Q: The target is a putative invasin/adhesin protein from Gammaproteobacteria: MLARSGKVTVKVTGNSSTAHVASFIADPSTIAATNSDLSTLKATVEDGSGNLIEGLTVYFALKSGSTTLTSLTAVTDQNGIATTSVKGAITGSVTVSTVTSKQ

The starting minibinder is: SRFLRELREIRREFRRVMRERGLSPEEFLRRYQEISNRKQRLRYEVERENGGRSPRLRVRVELPPENMSLEDQYRDLARAQQEDLDELERLIRQ

In silico complex, binder last:
Amino acid sequence: MLARSGKVTVKVTGNSSTAHVASFIADPSTIAATNSDLSTLKATVEDGSGNLIEGLTVYFALKSGSTTLTSLTAVTDQNGIATTSVKGAITGSVTVSTVTSKQ
Amino acid sequence: SRFLRELREIRREFRRVMRERGLSPEEFLRRYQEISNRKQRLRYEVERENGGRSPRLRVRVELPPENMSLEDQYRDLARAQQEDLDELERLIRQ
Repeated sequence: MLARSGKVTVKVTGNSSTAHVASFIADPSTIAATNSDLSTLKATVEDGSGNLIEGLTVYFALKSGSTTLTSLTAVTDQNGIATTSVKGAITGSVTVSTVTSKQ
Repeated sequence: SRFLRELREIRREFRRVMRERGLSPEEFLRRYQEISNRKQRLRYEVERENGGRSPRLRVRVELPPENMSLEDQYRDLARAQQEDLDELERLIRQ
């Protein structure tokens, strides 16, 4: 009978060995330099097949500019999203990068 | 000047962090962020003496190039930090 071999519904959990940040956004992308207003940074992590990965630690670094990252790390939630934020009192531009810790 | 003295201290500590071995990514990035915080404080003091600026902060995000090793990512971060410190020095000296 082909039933066993032909149709298998498989729930795919993400494979951390192929993990990458597929999307990284800042919202809002412009804030008042009050040192109180926050821009939320969201990094979405997927495996090489596009499956979301929960429970993975993402690292963030201030690449340029002068601002405060509220957390240098975040763990992806069930939607594969790791979240941090920035604020600052100095006008200008800042750039935040993710840092990939895999070997 | 006192600004240049603090900048020299920031550069010295930055070099120390970049030479340190055995740090986990979290430990390295925490130490790196401390350098960025000192830079921010110094820049704030310099800009206060220069009369203030527009009150807006533009936030940009980047992903490291695909296949960049952790070591190369650290090197890229260090390059960007050095450029910021060099710019701050120019601001102090003008």

A: Every structure and effect on binding described here comes from a prediction model, not a laboratory test.

Q: If the binder carries D84I, does its binding get stronger?

A: No, it is predicted to weaken. In the binder's third helix, D84 rests against target S64 and hydrogen-bonds to the backbone of target G65. Isoleucine still reaches S64, but its side chain cannot make that bond, which probably contributes to the loss.

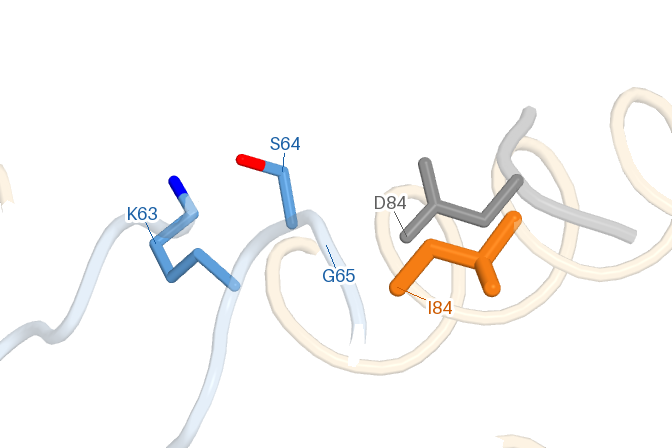
Binder mutation D84I beside target K63, S64 and G65, with the old side chain gray, the new one orange and target residues blue. Here and below, any dashes link polar atoms that lie close in one sampled model; a bond that most other predictions lack is treated as absent in the text.

Q: How would you describe the impact of Q81D?

A: Negative, the model suggests. Both residues only graze target K63 from the third helix. The cost may be indirect: binder K39 and E62 lose hydrogen bonds to target G65 and T98, respectively, and binder D84 loses contact with target S64.

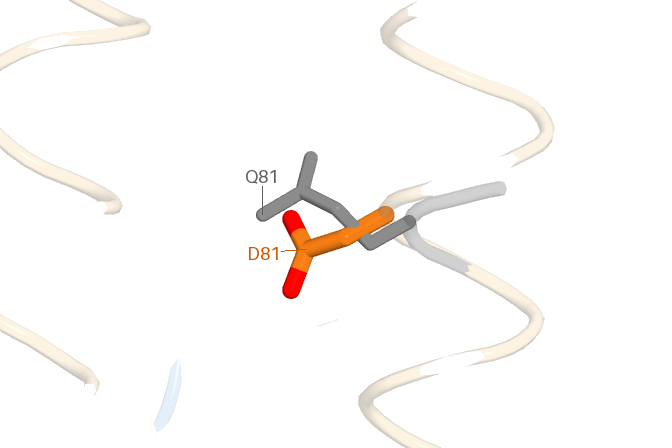
Binder mutation Q81D, with no target residue near enough to draw.

Q: Is L29I+Q73L better, worse or a tie?

A: A predicted tie, so the parent sequence stays. In the second helix, I29 keeps target Y59 and trades target V99 for L72. In the third, L73 still meets V99 but cannot make glutamine's hydrogen bond to the target T100 backbone. New contacts from binder L63 and P64 may offset the losses.

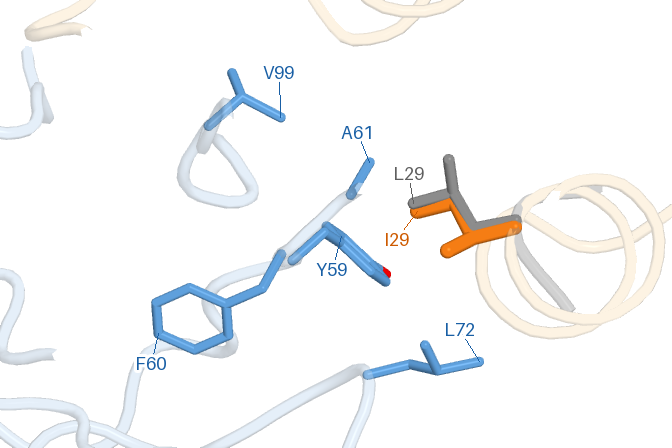
Binder mutation L29I among target Y59, L72 and V99.

Q: Would E62L+L63E strengthen binding?

A: No, the prediction is weaker binding. On the binder's strand, leucine gives up E62's salt bridge with target K63 and a backbone hydrogen bond with target T98. In the following loop, E63 keeps target F24 but loses V21. Removing a charge pair and putting a charge on a hydrophobic patch could each hurt.

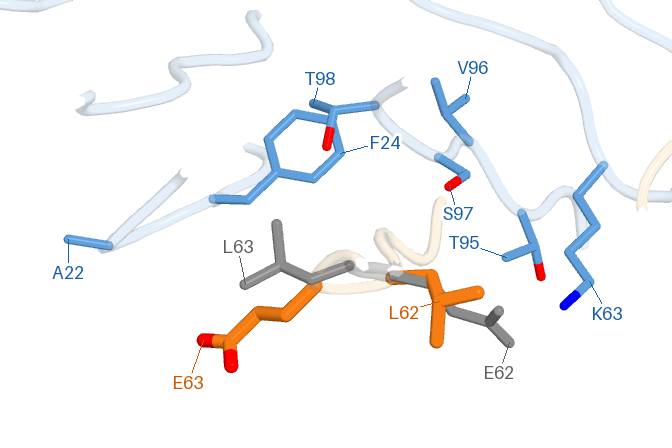
Binder mutations E62L+L63E with target F24, K63 and T95 through T98.

Q: What impact does A80L have?

A: A negative one, as modelled. Alanine and leucine both touch target K63 from the third helix, so the extra bulk finds no new partner. Some contacts appear elsewhere, but others with target S64, G65 and T67 vanish, suggesting that leucine shifts how the helices sit.

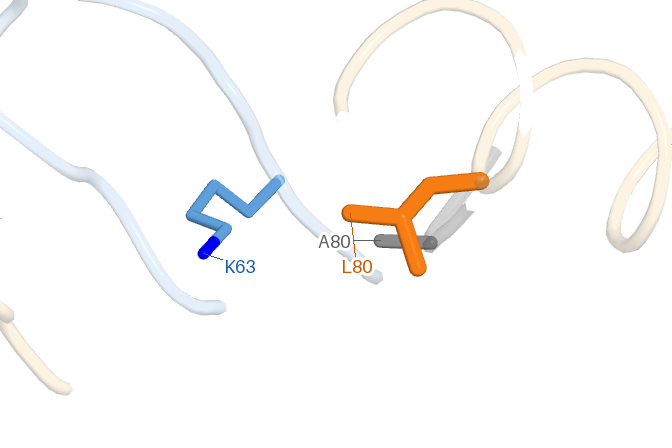
Binder mutation A80L next to target K63.

Q: How would you tag S54G: better, worse or tie?

A: Better in the prediction, and it enters the parent sequence. This loop position loses a backbone hydrogen bond to target T91, while binder R60 and L63 gain contacts with target T95 and T98, respectively. Glycine's flexibility may let the adjoining strand settle more comfortably.

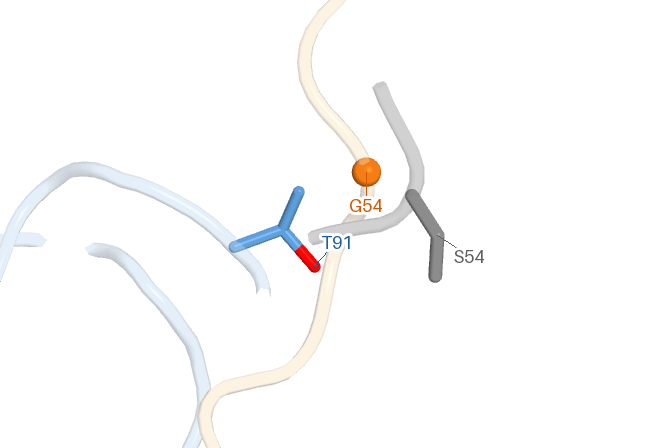
Binder mutation S54G near target T91.

Q: If the next step adds L77Q+A80I, does binding tighten?

A: No, it is predicted to be far weaker. In the parent's third helix, L77 lies against target A61 and K63, and binder A80 also meets K63. The variant cannot be placed reliably, so its contacts are unknown. Added polarity at 77 or branched bulk at 80 could spoil that fit.

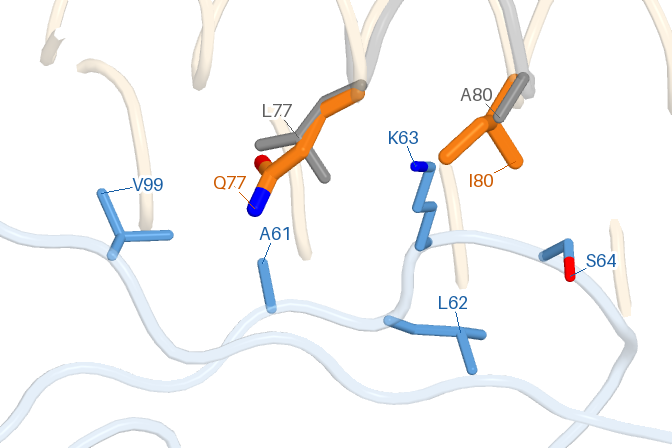
Binder mutations L77Q+A80I laid onto the parent's pose, near target A61, K63 and V99.

Q: How does L29H+Y74L affect binding?

A: Negatively, according to the model. H29 keeps target Y59, adds L72 and hydrogen-bonds to the F60 backbone, but leaves V99. Binder position 74, in the third helix, only skims V99 either way. Burying a polar histidine may cost more than its bond repays, though neither mutation is tested alone.

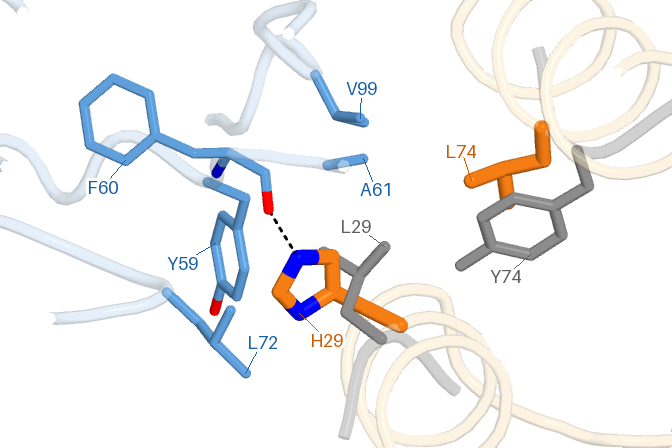
Binder mutations L29H+Y74L with target Y59, F60, L72 and V99.

Q: Better, worse or tie for S36N+L63I?

A: Better, as computed, and both carry forward. In the second helix, the longer asparagine settles against target L62, which serine hardly reaches. I63 stays on the target's hydrophobic V21 and F24 while exchanging T98 for S23. Either mutation could supply the gain through a closer fit.

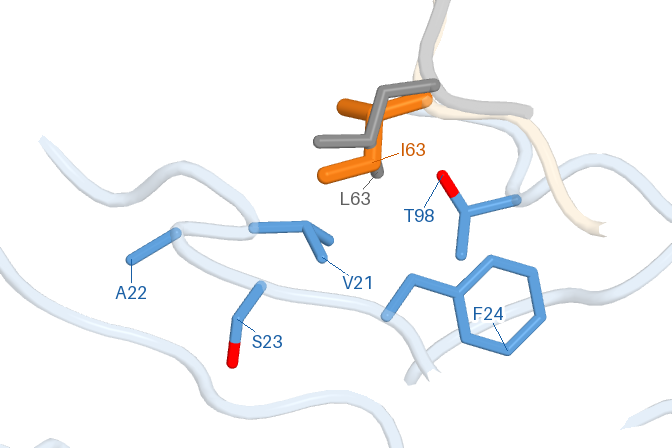
Binder mutation L63I beside target V21, S23, F24 and T98.

Q: Does the binder hold more strongly with N36M+D84S?

A: No, its hold is expected to weaken. Methionine largely loses asparagine's contact with target L62, and serine keeps neither of aspartate's contacts with target S64 and G65. New hydrogen bonds from binder Y32 and Q81 apparently do not compensate. The result agrees with D84I, although the two mutations here may share the blame.

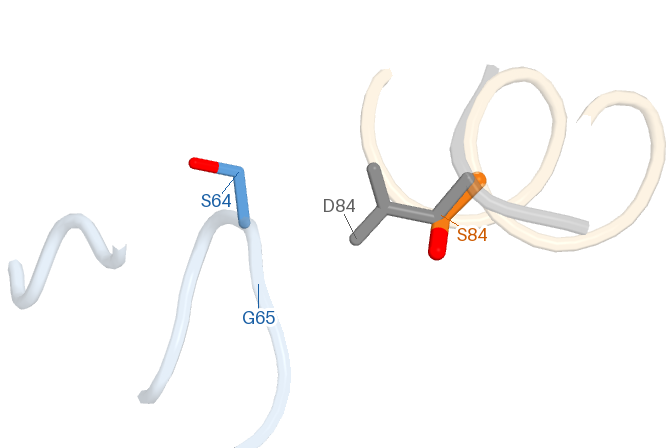
Binder mutation D84S near target S64 and G65.

Q: How would you describe the effect of E62K?

A: Negative, by prediction. The backbone hydrogen bonds with target V96 and T98 survive, but the salt bridge with target K63 gives way to two neighboring positive charges. With the strand still paired, the charge reversal is the likely cause.

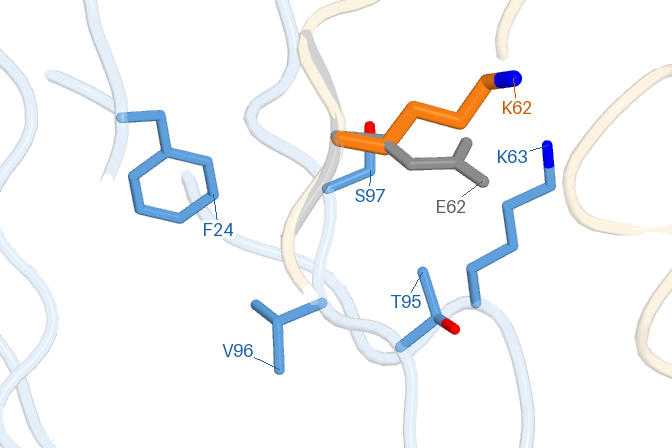
Binder mutation E62K with target K63, T95, V96 and S97.

Q: Which tag fits Q40R+P55R: better, worse or tie?

A: Better, the model says, so both join the parent sequence. In the second helix, R40 keeps glutamine's contacts with target S66 and T67, including a hydrogen bond to the T67 backbone. In the loop, R55 keeps proline's backbone bond with target A33. These unchanged contacts do not explain the gain.

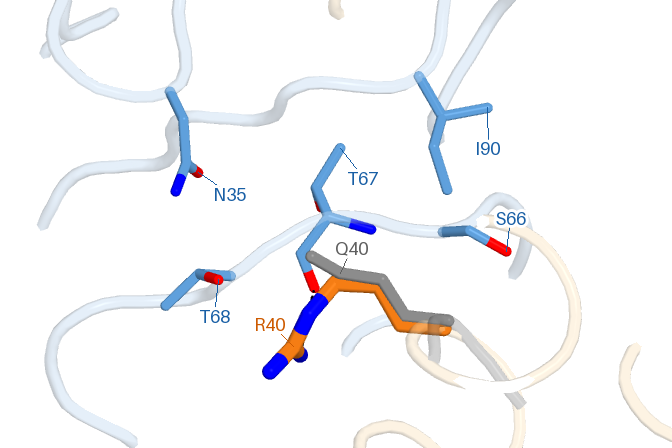
Binder mutation Q40R beside target S66, T67, T68 and I90.

Q: Would binding get stronger with E26D?

A: No, predicted binding stays about the same, and the parent keeps E26. From the second helix, either acidic residue touches target Y59 and hydrogen-bonds to it, so the shorter side chain seems to reach well enough.

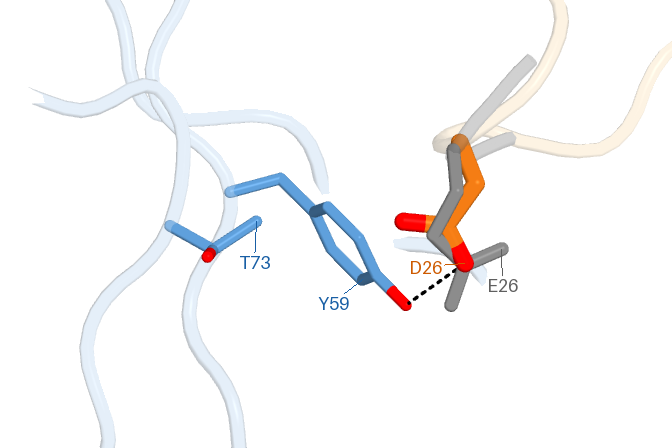
Binder mutation E26D near target Y59 and T73.

Q: What is the impact of P64Q?

A: Most likely negative, going by the model. This loop residue swaps proline's contact with target T98 for a hydrogen bond to target S97, and binder L70 loses touch with target S101. Proline's rigid ring may help position the loop and the helix after it.

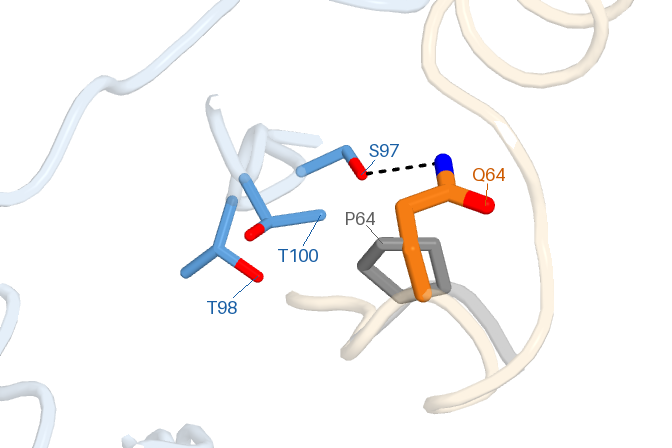
Binder mutation P64Q with target S97, T98 and T100.

Q: Does R56K+D84H come out better, worse or tied?

A: Worse, as predicted. On the strand, K56 preserves arginine's contacts with target T30 and G92 and adds a backbone hydrogen bond to T91. H84 touches target G65 but loses the hydrogen bond to it and the S64 contact. Earlier steps make position 84 the likelier culprit, without clearing R56K.

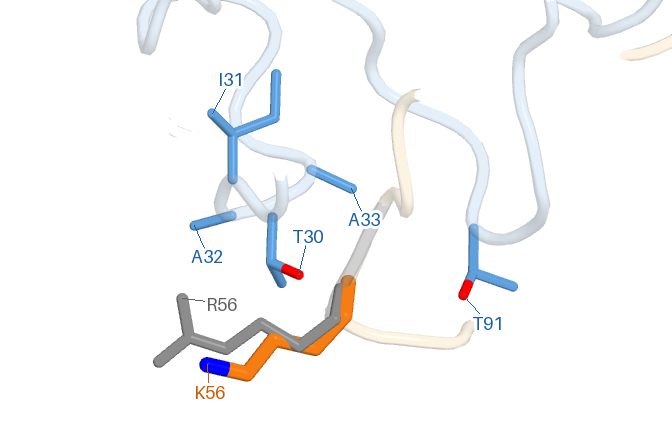
Binder mutation R56K beside target T30 through A33 and T91.

Q: If the binder carries R79Q, is binding stronger?

A: No, it is computed to be about the same, so R79 stays. Glutamine removes a positive charge in the third helix near target K63 but makes no lasting target contact. Any repulsion from arginine here is apparently minor.

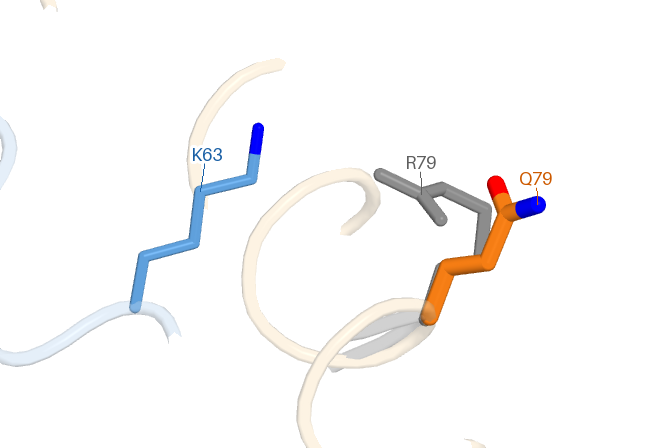
Binder mutation R79Q near target K63.

Q: How would you rate the impact of E66N?

A: Negligible in the prediction, and it is not kept. In the loop after the strand, glutamate only brushes target H20, whereas N66 makes a backbone hydrogen bond to target K102. A bond at the interface's edge may add little because water competes for it.

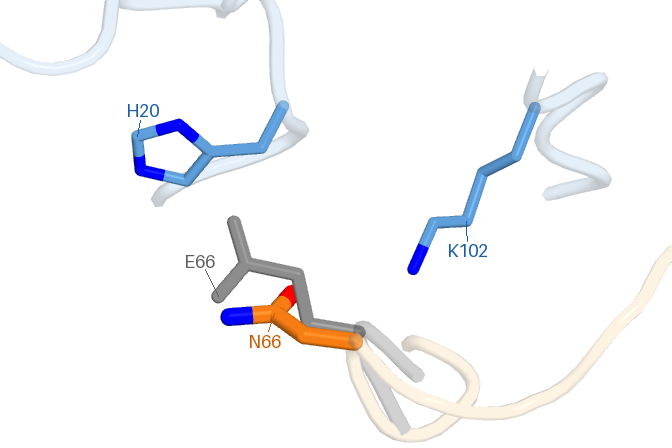
Binder mutation E66N with target H20 and K102.

Q: Which design is best overall?

A: The one carrying S36N+Q40R+S54G+P55R+L63I, which is predicted to bind far better than the start and has a confidently modelled interface.

Its sequence is: SRFLRELREIRREFRRVMRERGLSPEEFLRRYQEINNRKRRLRYEVERENGGRGRRLRVRVEIPPENMSLEDQYRDLARAQQEDLDELERLIRQ

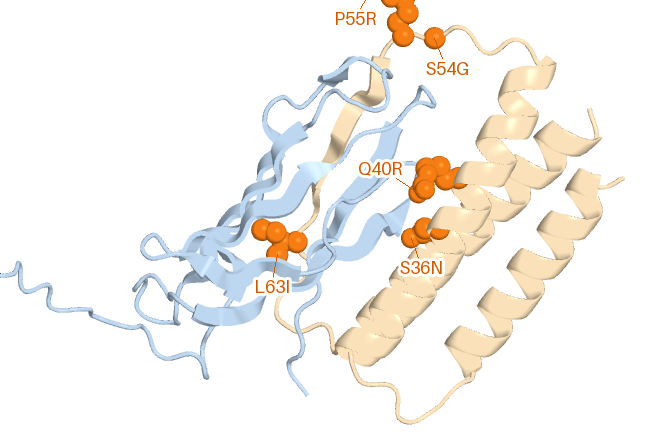
The whole final complex, with the target pale blue, the binder pale orange and side chains that differ from the start as orange spheres.

Q: What does this target want from a binder?

A: The predictions favor a strand, binder residues 56 to 62, whose backbone pairs with target S29 and I31 on one side and G92 through T98 on the other. Binder L57, V59 and V61 supply hydrophobic contacts. Around the strand, they favor glycine at 54, a hydrophobic residue at 63 facing target V21 and F24, and proline at 64.

Target K63 is best met by the binder's acidic E62, alongside D76, with hydrophobic L77 and small A80 against it. Binder D84 suits target S64 and G65, and every variant replacing it fares worse. On the second helix, the favored design sets L29 against target Y59 and V99, N36 against target L62 and R40 against target S66 and T67. N36 and R40 each arrive with a partner mutation, I63 and R55 respectively, so their own worth is uncertain.

Binder positions 26, 66 and 79 tolerate the polar swaps tried. The predictions argue against a positive charge at 62, bulk at 80 and aspartate at 81, and against assuming that an extra hydrogen bond improves a design.